The target is a BolA-like protein.

Target sequence: MNVGRPLANSMRKKISDALKPSVLEIVDESWQHAGHSGNPSGDASAETHFNVEIVSEMFEGLNQVKRQRKVYQLLEEEFNEKGLHALQMKTKTPEEYELSAKK

Starting minibinder: NLSEEELQRRKRRLRELAREGKEEGEDIIEVFEEFAPEFGYSARFMKDVLDVLDENEGASDEEKIEIFEERLREYESQ

Predicted starting complex, target first:
């Protein structure tokens, strides 16, 4: 369902289907950057900046470069056609996630 | 067009963040993602950096920083 948040919903579906994450947090931070680069409309409801956390067993054996490239490849349409401008991400295995959660 | 002075300032900032990130146990890629938005570099820039880094597996953190800095210079010369 894309009502109200079509970019976030598209990202969620693509990441869920491809990576089967045990944790997936997608936070739209675009309102903090309204009127800045990547949000030319100045519309606070424009989805342009996201912070994501993805926990997936499918990241096992992959370094951070490969993990993040996999996510950027999944979201190529969003970058090229749907206005995704900036993406900050944390990509973890379940083991790494449990360790970071204890801090 | 970015002046050479400003480019060198941004390079110094990058290396400062890399030192701090190493002390905190951060992967160098996470440092790059912290750096890029500070100066308004886009996800498209980051994707291009990641593509180059993947072609250079085995690169040390210092080599990855040098690759990132070369991408900065190329990006700013366009």
């Amino acid at each position: 369902m894309n009502v109200g948040r079509p970019l976030a919903n598209s990202m969620r579906k693509k990441i869920s289907d491809a990576l089967k994450p045990s944790v997936l947090e997608i936070v739209d931070e675009s309102w903090q950057h309204a009127g800045h680069s990547g949000n030319p409309s100045g519309d606070a409801s424009a989805e342009t900046h996201f912070n994501v956390e993805i926990v997936s067993e499918m990241f096992e054996g992959l370094n951070q470069v490969k993990r993040q490239r996999k996510v950027y490849q999944l979201l190529e349409e969003e970058f090229n056609e749907k206005g995704l401008h900036a993406l900050q991400m944390k990509t973890k295995t379940p083991e790494e996630y449990e360790l970071s959660a204890k801090k | 067009n970015l002046s050479e002075e400003e480019l060198q300032r941004r390079k110094r900032r990058l290396r400062e963040l890399a030192r701090e990130g190493k002390e905190e146990g951060e992967d160098i890629i996470e440092v790059f993602e912290e750096f890029a938005p500070e100066f308004g570099y886009s996800a498209r820039f980051m994707k291009d950096v990641l593509d180059v880094l993947d072609e250079n597996e085995g690169a040390s953190d210092e080599e990855k920083i040098e690759i990132f800095e070369e991408r900065l210079r190329e990006y700013e010369s366009q």

All structures and effects on binding described here are computed predictions, not measurements.

## Design 1

Q: What do the binder replacements E33D and L50F do?

A: The modelled interface holds level, so the start remains the baseline. D33 contacts target Q88 and hydrogen-bonds to the M89 backbone, both of which E33 only grazes. In helix 3, F50 keeps leucine's contacts with target V65, Q68, R69 and Y72, suggesting room for a larger hydrophobe.

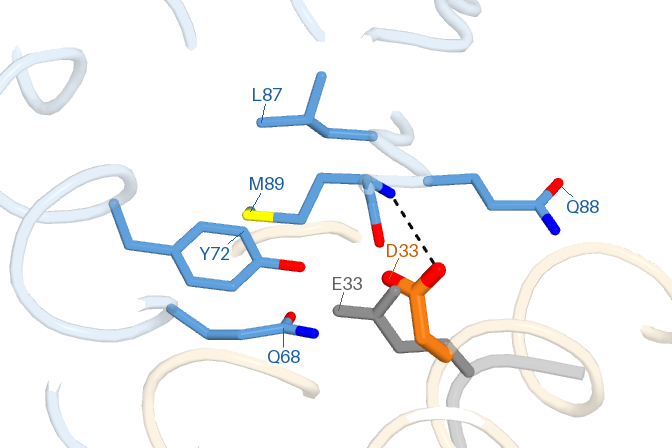
E33D near target Q68, Y72, Q88 and M89, with the old side chain gray, the new one orange and target residues blue. In every panel, a dashed line is a polar contact in that particular model; the text goes by what most predictions agree on, which may be fewer bonds.

## Design 2

Q: How does E34A, in binder helix 2, fare?

A: It outperforms the baseline in silico and replaces it. E34 has no stable target contact and alanine merely brushes target Q88, so the benefit is probably indirect: binder E30 gains a salt bridge to target K90, and binder M46 meets target Y72.

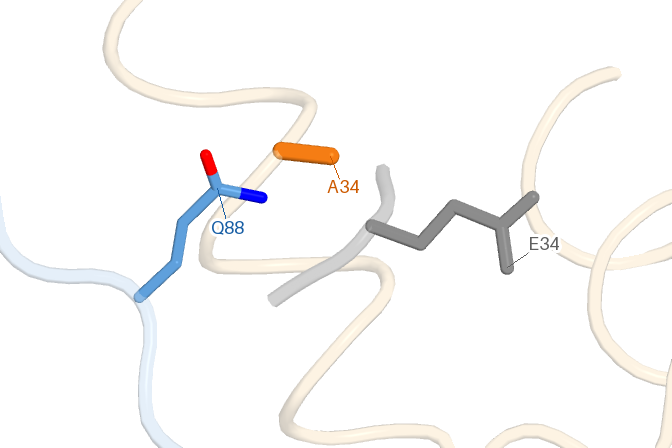
E34A beside target Q88.

## Design 3

Q: What follows from E57P, in a binder loop?

A: The modelled interface deteriorates sharply. E57 forms a salt bridge with target K66, whereas the proline design cannot be placed reliably. Losing the charge, constraining the backbone, or both may be responsible.

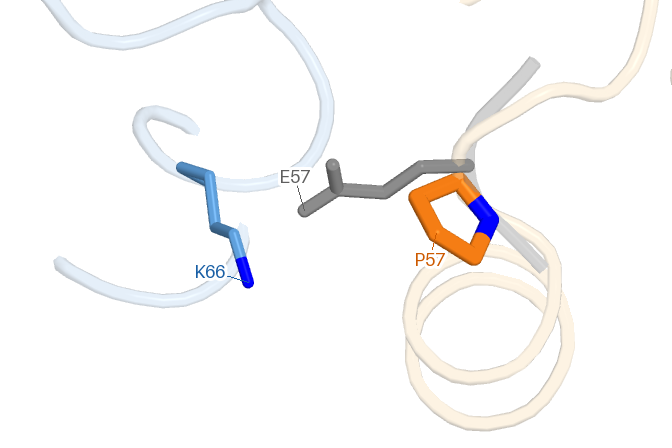
E57P with target K66.

## Design 4

Q: What happens with binder E30R and D54Y?

A: The pair underperforms badly in silico. R30 hydrogen-bonds to the target's M89 backbone but sets a positive charge beside K90, formerly a salt-bridge partner. Y54 touches target K66 and R69 without aspartate's salt bridges. Either loss of charge pairing could matter.

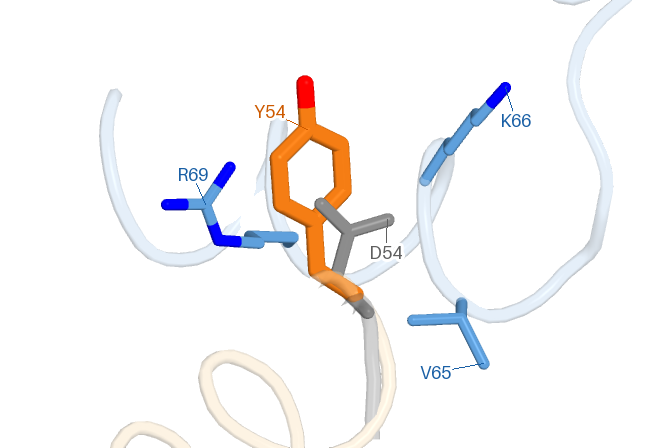
D54Y with target V65, K66 and R69.

## Design 5

Q: How do binder N1G and D27H compare with the baseline?

A: The modelled interface improves greatly, and both are carried forward. Position 1 makes no lasting target contact, while loop residue H27 rests against target Q64, as aspartate does. Binder I29 gains contact with target Q68, and binder R44 and K47 with target F79. Histidine is the likelier contributor, though it is not tested alone.

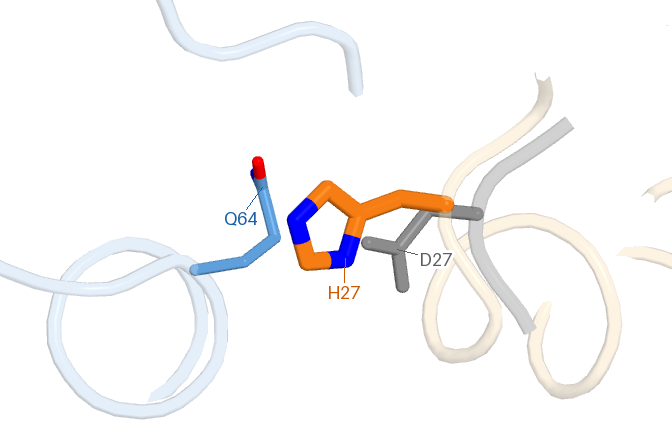
D27H beside target Q64.

## Design 6

Q: What comes of binder H27D with R71E?

A: This design falls far below the baseline in silico. D27 still meets target Q64, but binder E33 loses its contacts with target Q88 and the M89 backbone. That fits a preference for histidine at 27, although the charge reversal at 71, away from the interface, could also contribute.

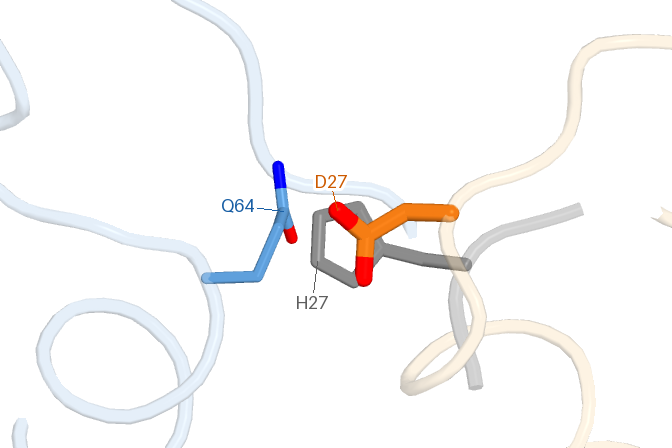
H27D beside target Q64.

## Design 7

Q: And binder H27L with A34G?

A: The modelled interface deteriorates severely. With no dependable arrangement predicted, the old contacts with target Q64 and Q88 cannot be followed. Leucine lacks histidine's polar ring, and glycine may weaken helix 2.

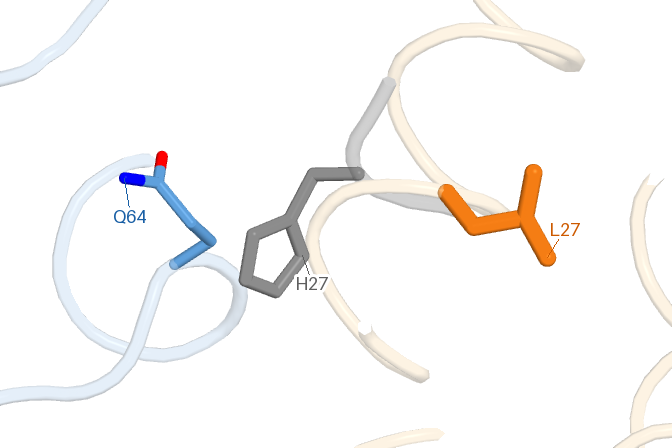
H27L with target Q64.

## Design 8

Q: What is the effect of G40R and S42L in a binder loop?

A: They underperform heavily in silico, leaving the binder's position uncertain. In the baseline, G40's backbone hydrogen-bonds to target H85, which S42 skims. Larger side chains may crowd this spot, or the loop may need glycine's flexibility.

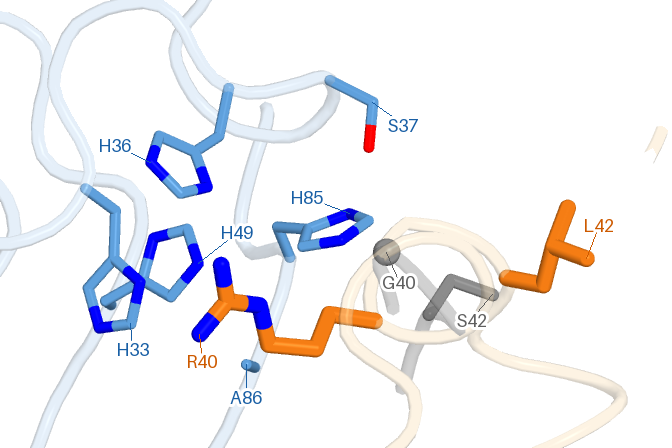
G40R and S42L, overlaid on the earlier pose, near target H33, H49, H85 and A86.

## Design 9

Q: How does the binder respond to E30M, E33W and K64N?

A: Its modelled interface deteriorates markedly, and no trustworthy complex emerges. E30 pairs with target K90, and E33 hydrogen-bonds to target Y72 and the M89 backbone. Exchanging these acids for hydrophobes seems likelier to matter than changing K64, which hardly reaches target V65.

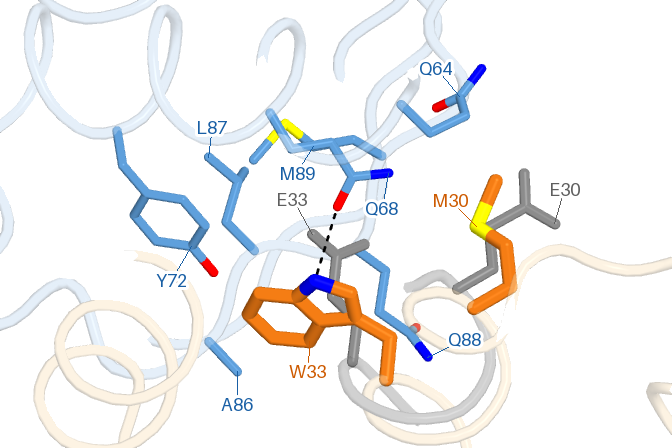
E33W and E30M with target Q68, Y72, Q88 and M89.

## Design 10

Q: What about binder E33K, A43V and R44L?

A: The design underperforms by a wide margin in silico and has no reliable placement. Lysine cannot accept hydrogen bonds as E33 does. Branched valine may fit poorly where A43 lies against target Y72 and F79, and leucine cannot supply R44's hydrogen bond to target N80. Their separate effects are unresolved.

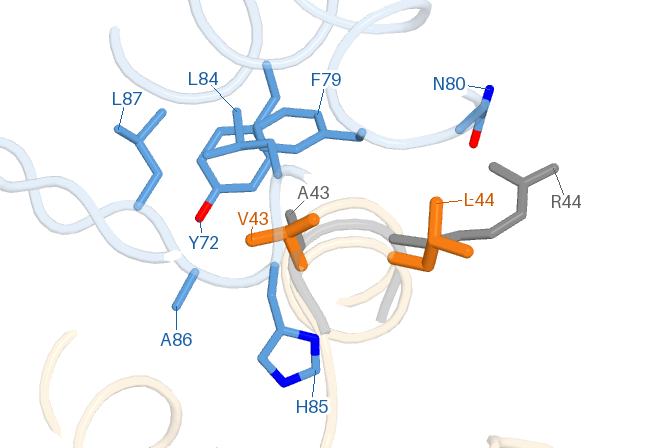
A43V and R44L with target Y72, F79, N80 and H85.

## Design 11

Q: Where do binder A34Q, P37K and S42G lead?

A: To a large deterioration of the modelled interface. Q34 and G42 remain peripheral, while K37 trades proline's contact with target A86 for a salt bridge to target E29 and a hydrogen bond to Q88. However, binder E33 and A43 lose interactions with target Y72, and binder G40 with target H85, possibly outweighing the new bonds.

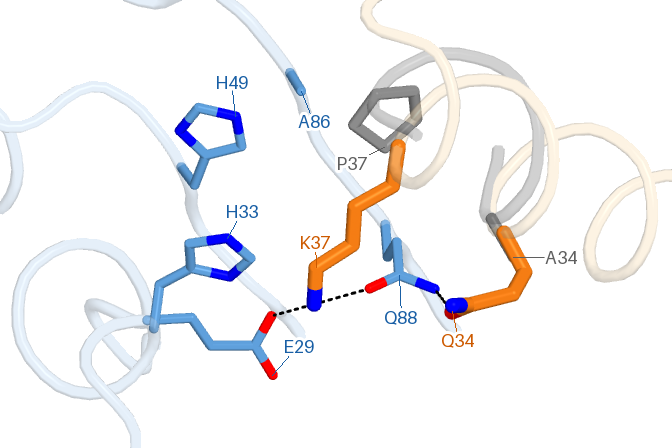
P37K and A34Q with target E29, A86 and Q88.

## Design 12

Q: What does R44S do in binder helix 3?

A: It performs about the same in silico and is not retained. Serine still touches target F79. The hydrogen bond to target N80 disappears, as does binder G40's to target H85, so neither seems essential here.

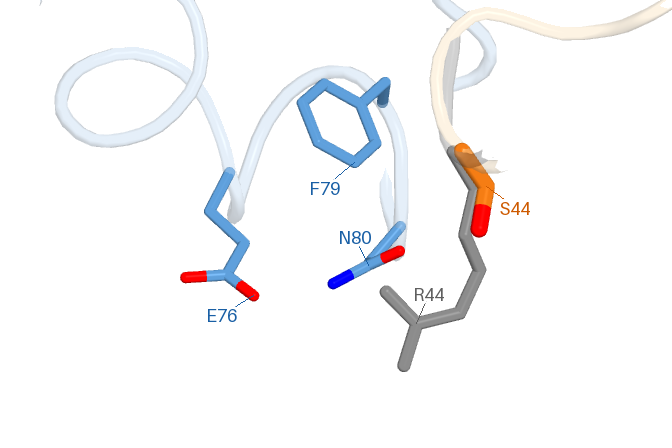
R44S with target E76, F79 and N80.

## Design 13

Q: How do binder A43Y and E57D fare?

A: The modelled interface deteriorates. Y43 still contacts target Y72 and F79 but loses the backbone hydrogen bond to H85, and binder R44 loses target F79 and N80, perhaps through crowding. The shorter D57 hydrogen-bonds to target N63 instead of pairing with K66. Either replacement could be responsible.

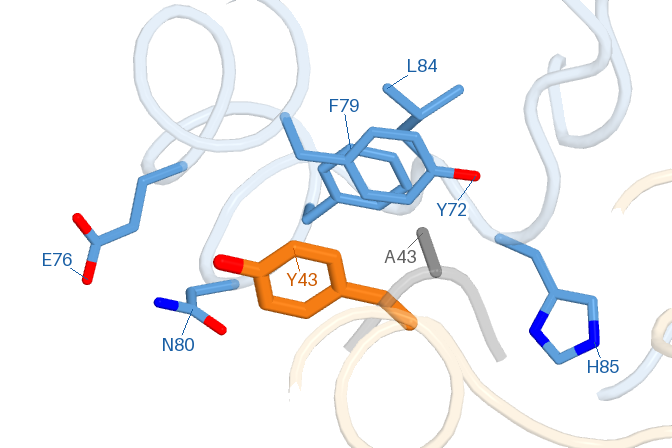
A43Y with target Y72, F79 and H85.

## Design 14

Q: What results from binder I29T, P37V and S42D?

A: The trio outperforms in silico and becomes the baseline. T29 exchanges isoleucine's contacts with target Q64, V65 and Q68 for a hydrogen bond to Q68. V37 meets target Q88 rather than A86, and D42 sits more firmly against target H85. Binder E33 also gains a hydrogen bond to target Q68. Better polar pairing may help, but no single replacement can be credited.

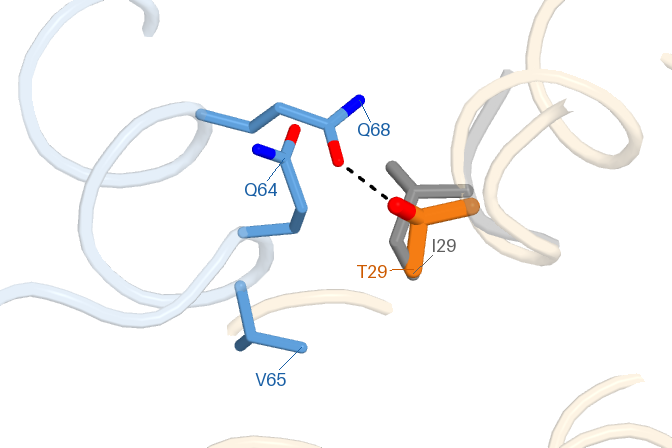
I29T with target Q64, V65 and Q68.

## Design 15

Q: What do E26I and Y41Q do in the binder's loops?

A: The modelled interface deteriorates steeply. Position 26 loses a glancing contact with target K90, and 41 loses one with A86 while still skimming H85. Binder E30 and E33 also ease away from target K90 and M89. These small shifts do not readily explain so large a drop.

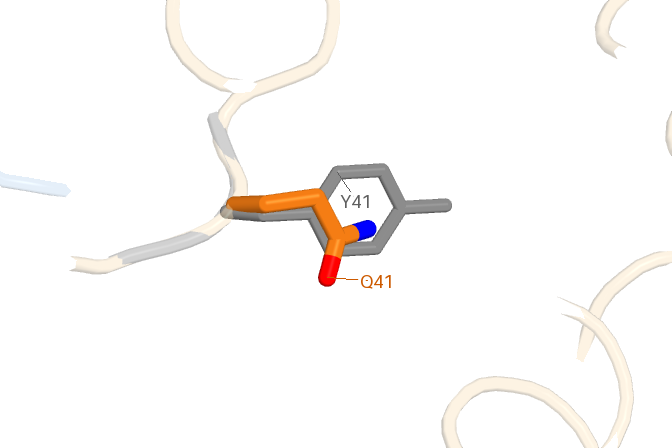
Y41Q, with no target residue near enough to draw.

## Design 16

Q: How does binder R44L with L50M compare?

A: The modelled interface is essentially unchanged, and the baseline stays. L44 touches target F79 and N80, while M50 keeps leucine's contacts with target Q68, R69 and Y72. Both positions appear tolerant, hinting that R44L is not the main problem in design 10.

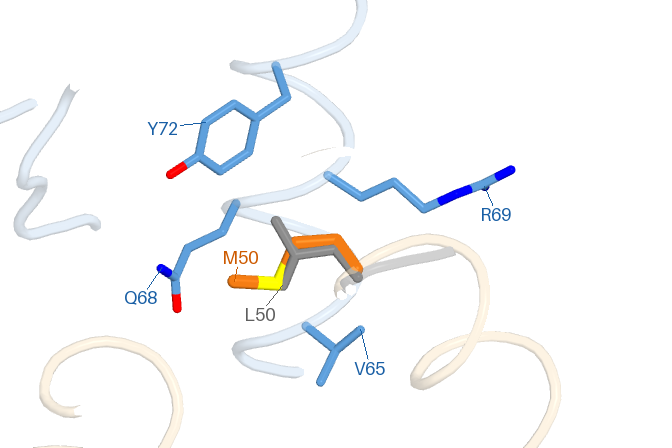
L50M with target V65, Q68, R69 and Y72.

## Design 17

Q: What happens with binder E33Y, K47R and L50M?

A: They underperform substantially in silico. Y33 keeps the hydrogen bonds to target Q68 and Y72 but loses Q88 and M89. R47 retains only target Y72, giving up Q73, F79 and the E76 salt bridge. M50 shifts from target Q68 and Y72 toward V65. Since design 16 tolerates methionine, the other replacements are the stronger suspects.

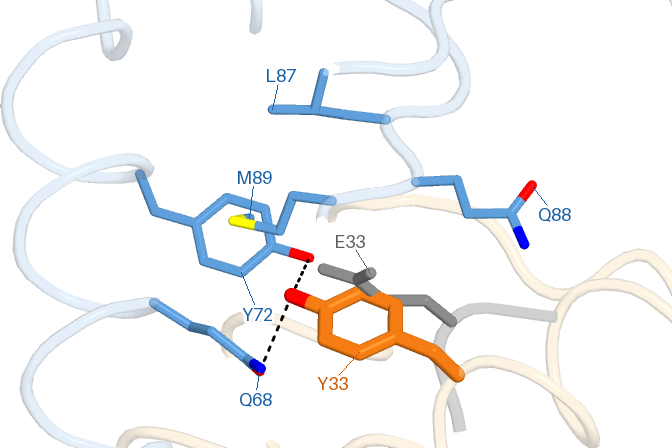
E33Y with target Q68, Y72, Q88 and M89.

## What the predictions favor

Design 14 is the best overall, with a confidently modelled interface that far outperforms the start. It carries N1G, D27H, I29T, E34A, P37V and S42D.

Final sequence: GLSEEELQRRKRRLRELAREGKEEGEHITEVFEAFAVEFGYDARFMKDVLDVLDENEGASDEEKIEIFEERLREYESQ

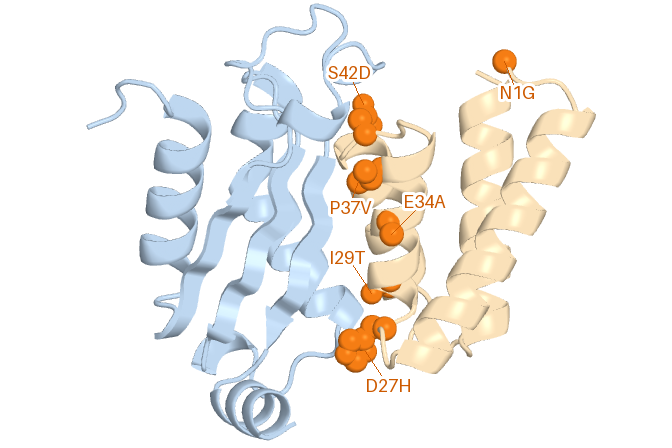
The final complex, with the target pale blue, the binder pale orange and side chains that differ from the start as orange spheres.

The predictions favor acids facing the target's positive residues: binder E30 at K90, and binder D51, D54 and E57 at K66 and R69. Binder K47 supplies the opposite charge for target E76. Binder E33 links target Q68, Y72 and the M89 backbone, with binder H27 and T29 offering polar partners for target Q64 and Q68.

In helix 3, small A43 and hydrophobic M46, L50 and L53 cover the target surface around V65, Y72 and F79. Position 50 accommodates other hydrophobes, 44 is permissive, and alanine is favored over glutamate at 34.

Proline at binder position 57 is disfavored. So, with less certainty because the replacements come in groups, are aromatic or basic residues at 33, loss of the acids at 30 and 54, and added bulk at 40 or 43.